The target is a DUF4099 domain-containing protein from Carboxylicivirga linearis, and the sequence used here may cover just one domain of it.

Target sequence: MEQNTRYKLEDVPLSQLEKVGVKRDFMEKMDQRELTDFLNGFRSQKLYTVNAKINDETYRLPAKIRLHREGDEVKVRIHPIQRLHIPDQYMGHTFTNEEKTALINDRNMGKVIELQDLSGKKDKYFIGVDSKTNEIIPL

Its binding site spans strands, loops and part of a helix, and is met by a helical minibinder of 81 residues.

Starting binder sequence: SEDIKTFEEFLSKLKELQKQAEQATDDKEKRKLVRAMQYLIRLASQLASGGKLSEDDYEVLRNRFFQMIFDIMIEMEDDDQ

Folding the sequences together gives this model.
Amino acid sequence: MEQNTRYKLEDVPLSQLEKVGVKRDFMEKMDQRELTDFLNGFRSQKLYTVNAKINDETYRLPAKIRLHREGDEVKVRIHPIQRLHIPDQYMGHTFTNEEKTALINDRNMGKVIELQDLSGKKDKYFIGVDSKTNEIIPL
Amino acid sequence: SEDIKTFEEFLSKLKELQKQAEQATDDKEKRKLVRAMQYLIRLASQLASGGKLSEDDYEVLRNRFFQMIFDIMIEMEDDDQ
Repeated sequence: MEQNTRYKLEDVPLSQLEKVGVKRDFMEKMDQRELTDFLNGFRSQKLYTVNAKINDETYRLPAKIRLHREGDEVKVRIHPIQRLHIPDQYMGHTFTNEEKTALINDRNMGKVIELQDLSGKKDKYFIGVDSKTNEIIPL
Repeated sequence: SEDIKTFEEFLSKLKELQKQAEQATDDKEKRKLVRAMQYLIRLASQLASGGKLSEDDYEVLRNRFFQMIFDIMIEMEDDDQ
């Protein structure tokens, strides 16, 4: 049975990742499930220390990485560790106080809601809090 | 222009600068645009410290800024990165 992932291994932008301090061999340390998830466009399981130096300022921070398609090109998105912040609205959904409390206390809402992506596509997701970055994520 | 003071003004200006940097053809122009973005984030930090911008709003701007900086740097060809 052939593996069908959203992104192919050869499309991973290794030179872009190397520019931000992620070694070219980072995927060799992933097991099969971790690699499959990453190639499907999920945030990396591990945190990576990402680096940038520009205009005499240096940025060095722990982040998850994610593949993103822009036109015909596969690019990298950086998801830094952040303070837990629950916005009033998220992907077309307005959180109730009960939902905010659940995200703060339980790190998930315990129910499915409808979310709308940037293209306008609607689908149903659970919402949780990433245990490493504190980012609110659709599941 | 106007002095930038609100979350929406900061976010709009950062997005505008990012679009310009994506269209720029050389690293010198990209560095100039990044310098403007770096100034804006320092200003937003100062307003947050002074209570004129919420810490939650500042953190959103700061996270967006980090993502934008890495996106711009990845597209640069300069060896000094």

The target offers a largely nonpolar surface that includes V20, A52, I54, Y59, L61 and I78, along with polar groups such as N55, E57, R83 and H85. The binder's second helix meets the region around target N55, while its third runs across the rest of the site. All structures and binding outcomes here are predictions, with no measured affinities behind them. Each variant is made from the best design so far, called the parent.

## Variant 1: Q67Y

Binder Q67, in helix 3, hydrogen-bonds to the backbone of target I78. With tyrosine in its place, computed binding is essentially unchanged, and the parent stays. The ring rests against target I78, so nonpolar contact may make up for the lost bond.

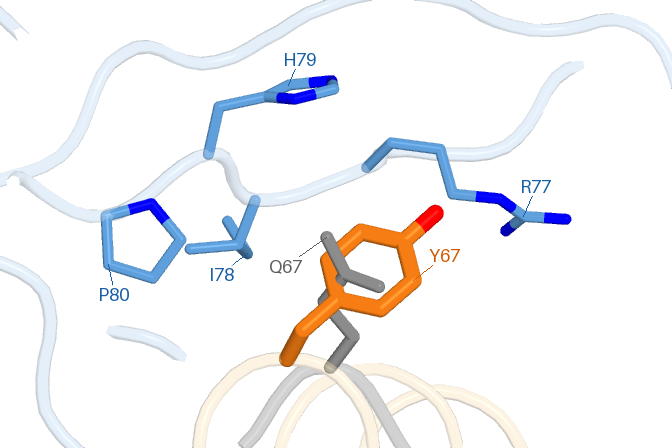
Binder mutation Q67Y, with the old side chain in gray, the new one in orange, and target R77, I78, H79 and P80 in blue. Dashes in these pictures mark polar contacts in a single prediction; some don't hold up in repeat predictions, and the text doesn't count them.

## Variant 2: E59Q

This mutation removes the charge from binder E59, a helix 3 residue lying against target R83. The calculation has no clear preference, so glutamate remains. Glutamine keeps the contact, suggesting that the charge adds little. Binder Q67 also loses its backbone hydrogen bond to target I78, at no evident net cost.

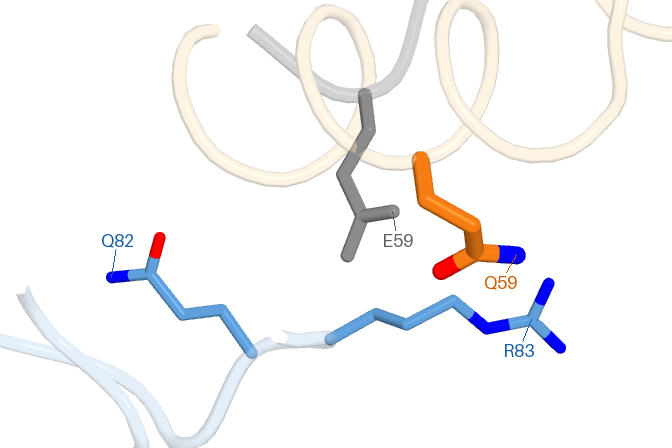
Binder mutation E59Q beside target Q82 and R83.

## Variant 3: Q38N

In helix 2, binder Q38 hydrogen-bonds to target N55, Y59 and the I54 backbone, and touches target E57. Asparagine offers the same amide on a side chain one carbon shorter. The variant is strongly disfavored by the calculation and is dropped. The binder can no longer be placed reliably, perhaps because the amide needs glutamine's reach to meet its partners.

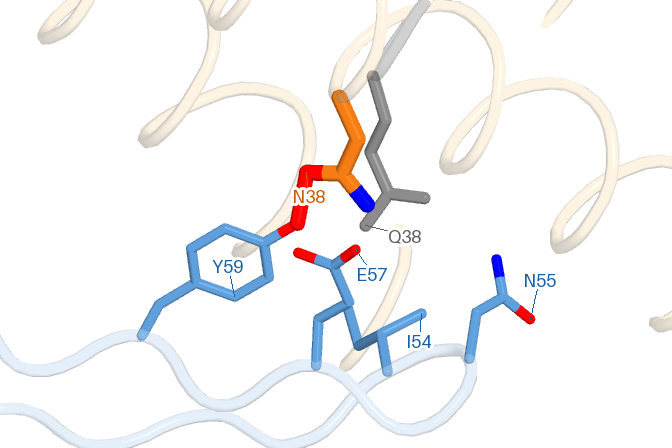
Binder mutation Q38N with target I54, N55, E57 and Y59.

## Variant 4: D56I

Binder D56, in helix 3, forms a salt bridge with target R83. The isoleucine variant comes out ahead in the prediction and becomes the parent. The new side chain packs against target R83 and H85, while binder Q67 gains contact with target R77. Exposed salt bridges compete with water, so covering these side chains with a nonpolar group may be worth more than pairing charges.

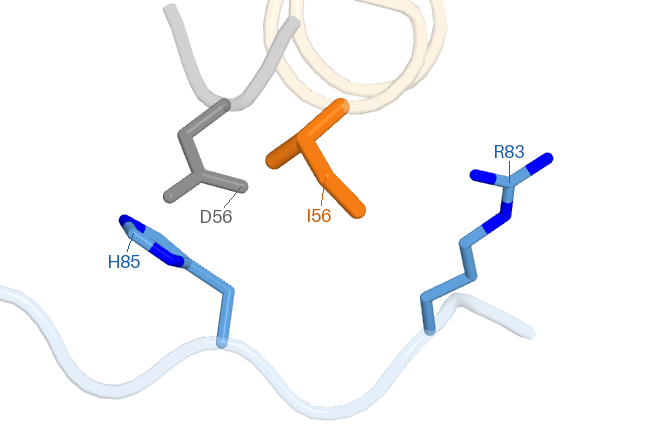
Binder mutation D56I near target R83 and H85.

## Variant 5: F70Q

In the parent, binder F70 extends from helix 3 onto target V20 and V76. Computed binding goes down sharply with glutamine, and phenylalanine is retained. No dependable bound arrangement emerges. A polar amide is probably a poor substitute for a large ring on this hydrophobic surface.

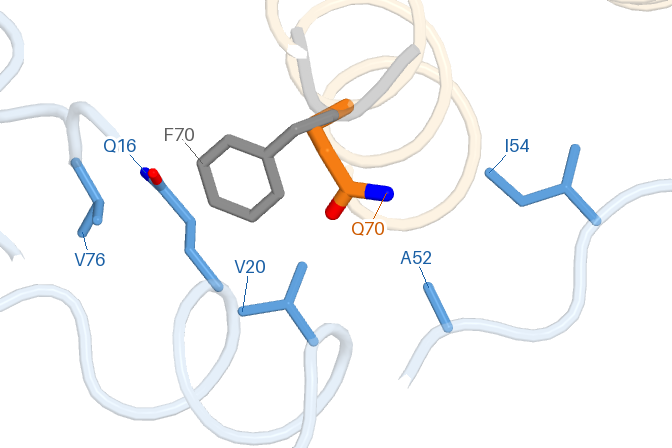
Binder mutation F70Q among target Q16, V20, A52, I54 and V76.

## Variant 6: R35Y

Binder R35, in helix 2, lies along target N55 and hydrogen-bonds to it. The tyrosine variant is expected to be a much weaker binder and is set aside. The ring touches target I54 and N55, but the hydrogen bond disappears, as does one from the binder's R31 backbone to target N55. Binder F65 also leaves target Y59. The rigid ring may disturb the fit around this loop.

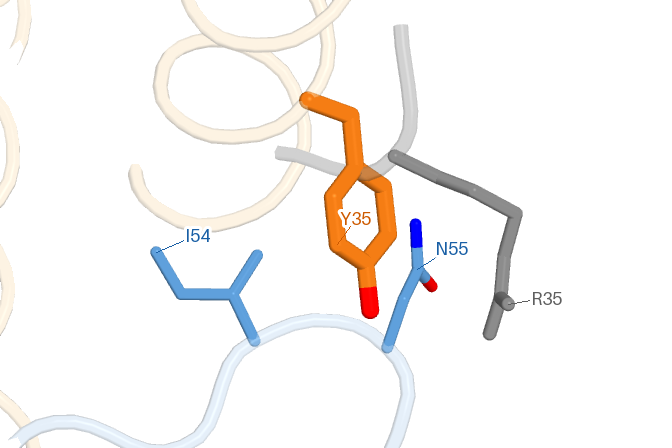
Binder mutation R35Y beside target I54 and N55.

## Variant 7: N63D, F65L, D71E and I74A

All four mutations fall in helix 3. Binder N63 grazes target P80 and Q82, and binder D71 grazes target V76 and R77. Binder F65 and I74 rest on target Y59 and Q16, respectively. Together the changes are computed to be unfavorable, and the parent stands.

Binder D63 and E71 gain hydrogen bonds to the target backbone at R83 and I78, respectively, and binder A74 touches target Q16 and V20. However, binder L65 has no lasting contact, and helix 2 loses bonds to target I54 and N55. The losses may outweigh the gains, but no single mutation can be blamed.

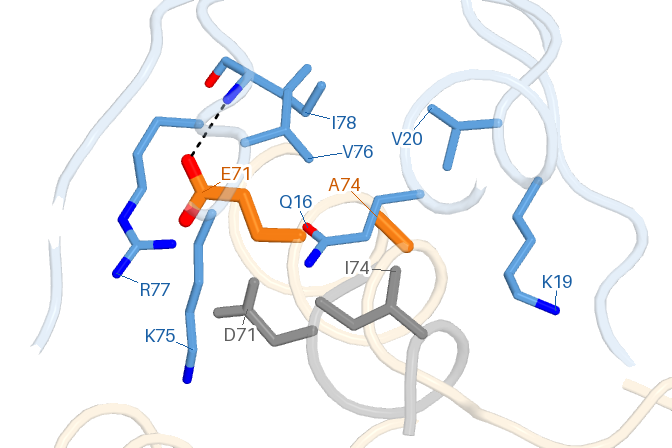
Binder mutations I74A and D71E with target Q16, V20, V76, R77 and I78.

## Variant 8: R35Q

Glutamine replaces binder R35, which touches and hydrogen-bonds to target N55. The prediction puts this variant about level with the parent, which is kept. Glutamine preserves the packing without the bond. That bond therefore seems dispensable, and tyrosine's penalty more likely comes from its shape.

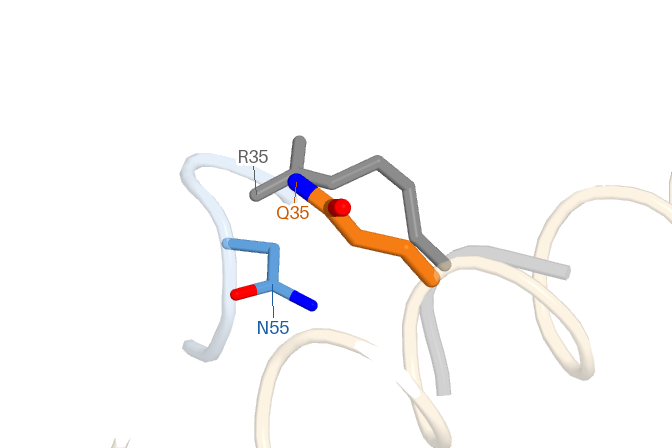
Binder mutation R35Q next to target N55.

## Variant 9: F65M

Binder F65, which sits against target Y59, becomes a flexible methionine. Computed binding goes down, and the mutation is discarded. Like leucine earlier, methionine makes no persistent contact, suggesting that a phenyl ring is better shaped to meet the target tyrosine.

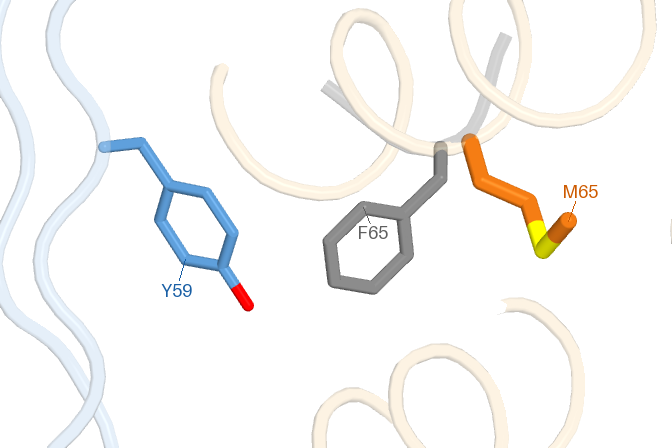
Binder mutation F65M with target Y59.

## Variant 10: D71N

Binder D71 makes only glancing contact with target V76 and R77. Its neutral counterpart, asparagine, comes out behind in the prediction and is not kept. Yet it packs against target R77 and bonds to the target's I78 backbone, gains that do not explain the result. Losing a negative charge near the arginine may matter.

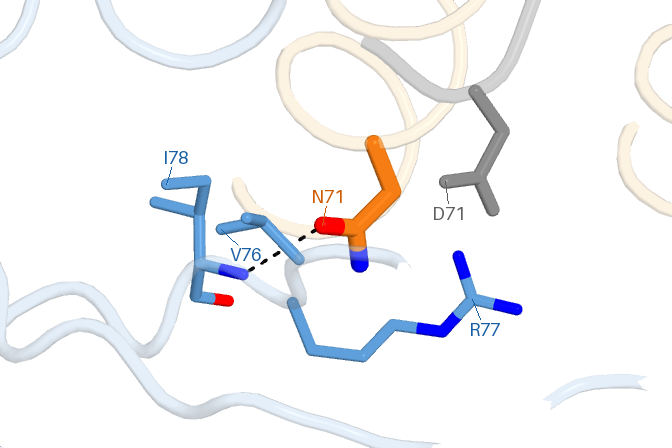
Binder mutation D71N near target V76, R77 and I78.

## Variant 11: E75D

At the end of helix 3, binder E75 just brushes target K75. Shortening it to aspartate leaves predicted binding about the same, and the parent is unchanged. The aspartate approaches the like charge of target E73, a repulsion that water may soften.

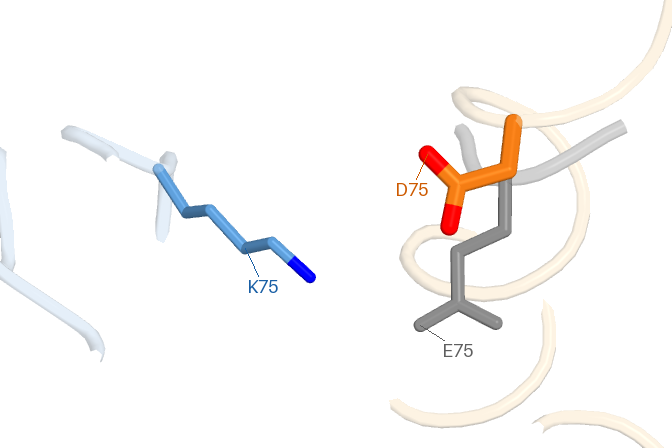
Binder mutation E75D beside target K75.

## Variant 12: Q38V, F65W, F66V and E75L

Binder Q38 bonds to target I54, N55 and Y59. Binder F65 and F66 both touch that tyrosine, with F66 also reaching target L61, and binder E75 skims target K75. The combination is computed to be highly unfavorable and is dropped.

Binder W65 still meets target Y59, but binder V66 keeps only target L61, and the binder's V38 and L75 have no stable partners. Losing the glutamine's bonds is a plausible cause, given Q38N, though this variant cannot separate the effects.

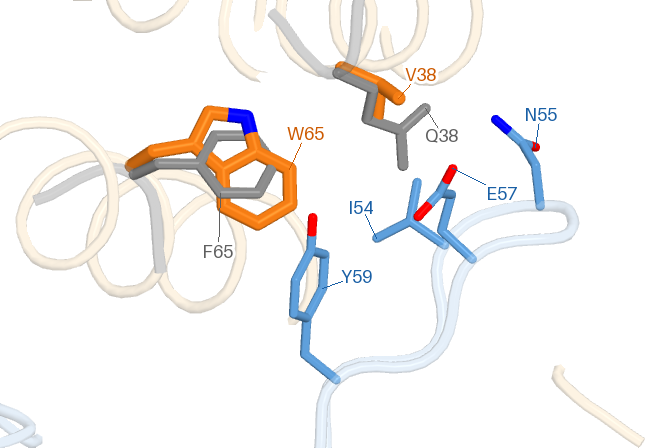
Binder mutations Q38V and F65W with target I54, N55, E57 and Y59.

## Variant 13: Q38A, F65L, Q67N and I74V

Binder Q38 and F65, both partners of target Y59, change again. They are joined by binder Q67, which contacts target R77 and I78, and binder I74, which touches target Q16. This variant falls far behind in the prediction, so the parent stays.

Binder N67 retains the bond to the target's I78 backbone, and the binder's V74 backbone bonds to target Q16. But alanine cannot supply the hydrogen bonds of binder Q38, leucine again misses target Y59, and binder R31 and R35 lose their bonds to target N55. These losses probably dominate, though their shares are unknown.

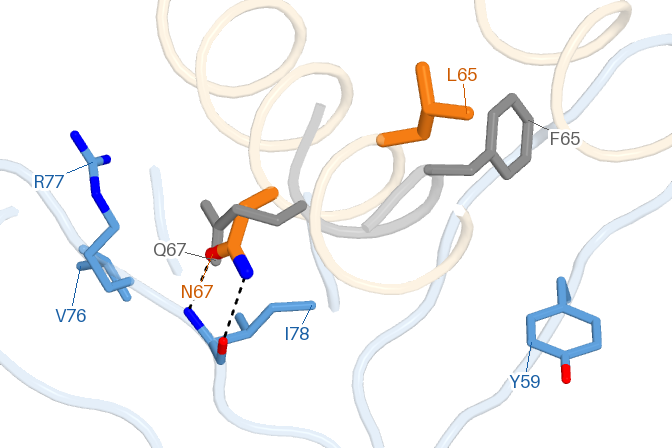
Binder mutations Q67N and F65L with target Y59, V76, R77 and I78.

## Variant 14: N63D

Binder N63, in light contact with target P80 and Q82, now changes alone. Aspartate is favored by the calculation and joins D56I in the parent. It packs against target Q82 and hydrogen-bonds to the backbone of target R83, while binder V60, Q67 and F70 gain contacts. A carboxylate is a good acceptor for a backbone NH and may also benefit from the nearby arginine. In variant 7, the accompanying mutations evidently mask this benefit.

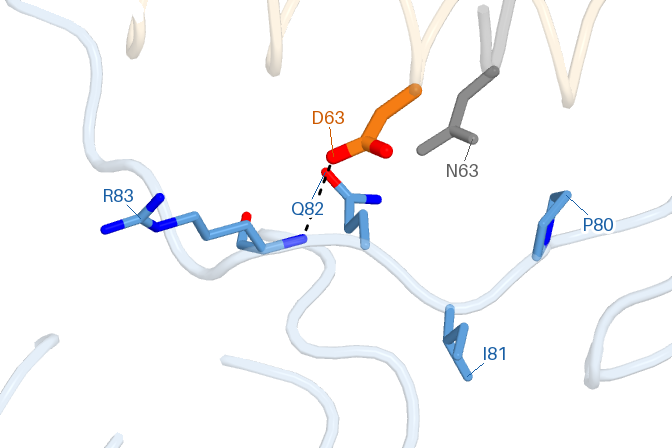
Binder mutation N63D beside target P80, I81, Q82 and R83.

## Variant 15: S45K, V60I, M73V and I74V

Binder S45, in helix 2, has no regular target partner. In helix 3, binder V60 touches target H85, binder M73 touches target A52 and I54, and binder I74 touches target Q16 and V20. Computed binding goes up, and all four mutations enter the parent.

Binder K45 remains without a partner, and binder I60 stays on target H85. Both valines keep the earlier contacts, with binder V73 adding target V20 and binder V74 adding target V76 and I78. New hydrogen bonds join binder D71 to the target's I78 backbone and the binder's E77 backbone to target K19. Smaller side chains may let the helix settle closer, but the credit belongs to the set.

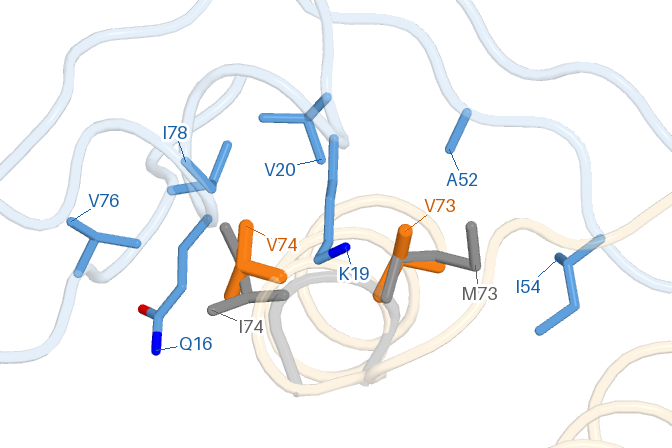
Binder mutations I74V and M73V among target Q16, V20, A52, I54, V76 and I78.

## Variant 16: E77W

Binder E77, in the loop after helix 3, bonds through its backbone to target K19. Tryptophan is heavily disfavored by the calculation and is not adopted. The binder's placement becomes uncertain. A backbone bond alone does not explain this sensitivity, though added bulk or lost charge near the lysine might.

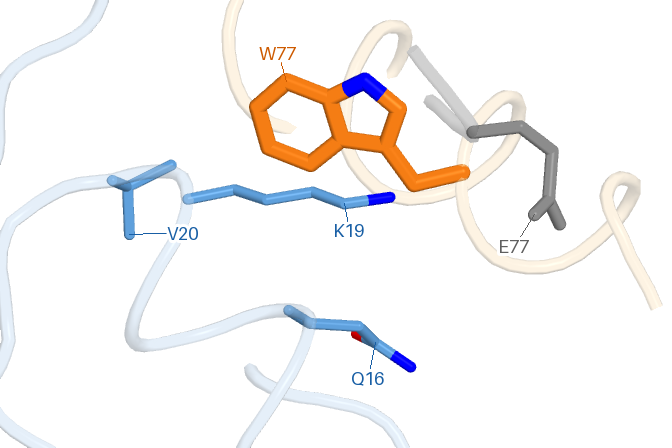
Binder mutation E77W near target Q16, K19 and V20.

## Variant 17: E59Q

In the current parent, binder E59 both touches target R83 and forms a salt bridge with it. Glutamine again makes little difference to computed binding and is not carried forward. It hydrogen-bonds to the arginine, which may compensate for the lost charge pair.

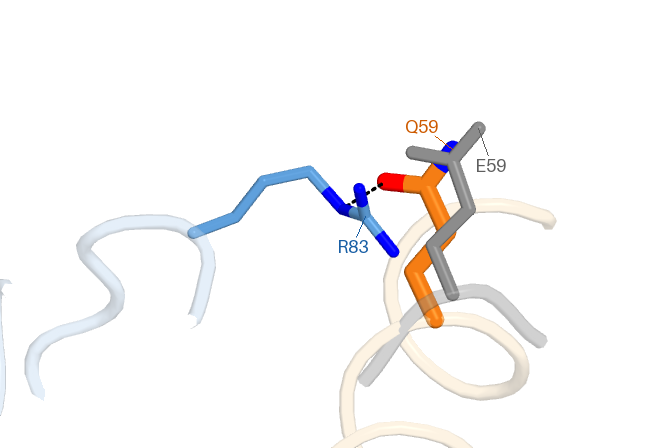
Binder mutation E59Q with target R83.

## The resulting design and what the target favors

The best design carries S45K, D56I, V60I, N63D, M73V and I74V. It is expected to be a much stronger binder than the starting design, and its interface is predicted with confidence.

Final binder sequence: SEDIKTFEEFLSKLKELQKQAEQATDDKEKRKLVRAMQYLIRLAKQLASGGKLSEIDYEILRDRFFQMIFDIVVEMEDDDQ

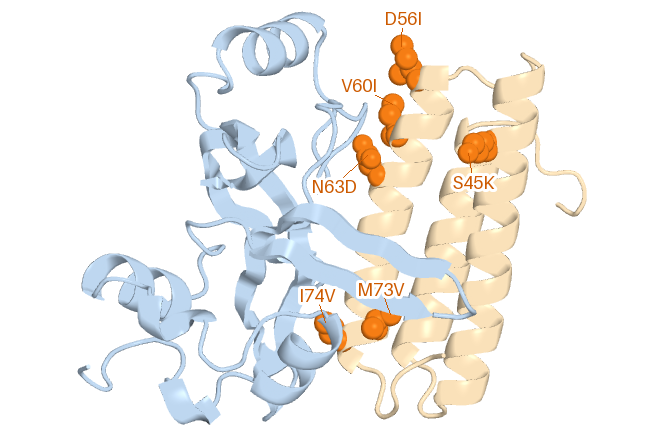
The whole final complex, with the target in pale blue, the binder in pale orange, and side chains that differ from the start as orange spheres.

The predictions favor a hydrophobic face on binder helix 3. Its F70 covers the nonpolar patch around target V20, A52, L61 and I78, while binder F65 and F66 meet target Y59. Compact valines at binder positions 73 and 74 suit this face, although they are favored only as part of a group.

Around that core, the calculation prefers glutamine at binder position 38 to bond with target I54, N55 and Y59. Near target R83, it favors a nonpolar isoleucine at binder position 56 and a hydrogen-bonding aspartate at 63. Binder positions 59, 67 and 75 tolerate the single replacements tried, and 35 accepts glutamine.

The binder changes to avoid, according to the predictions, are shortening Q38, making F70 polar, removing the ring of F65, neutralizing D71, and placing a bulky aromatic residue at position 35 or 77.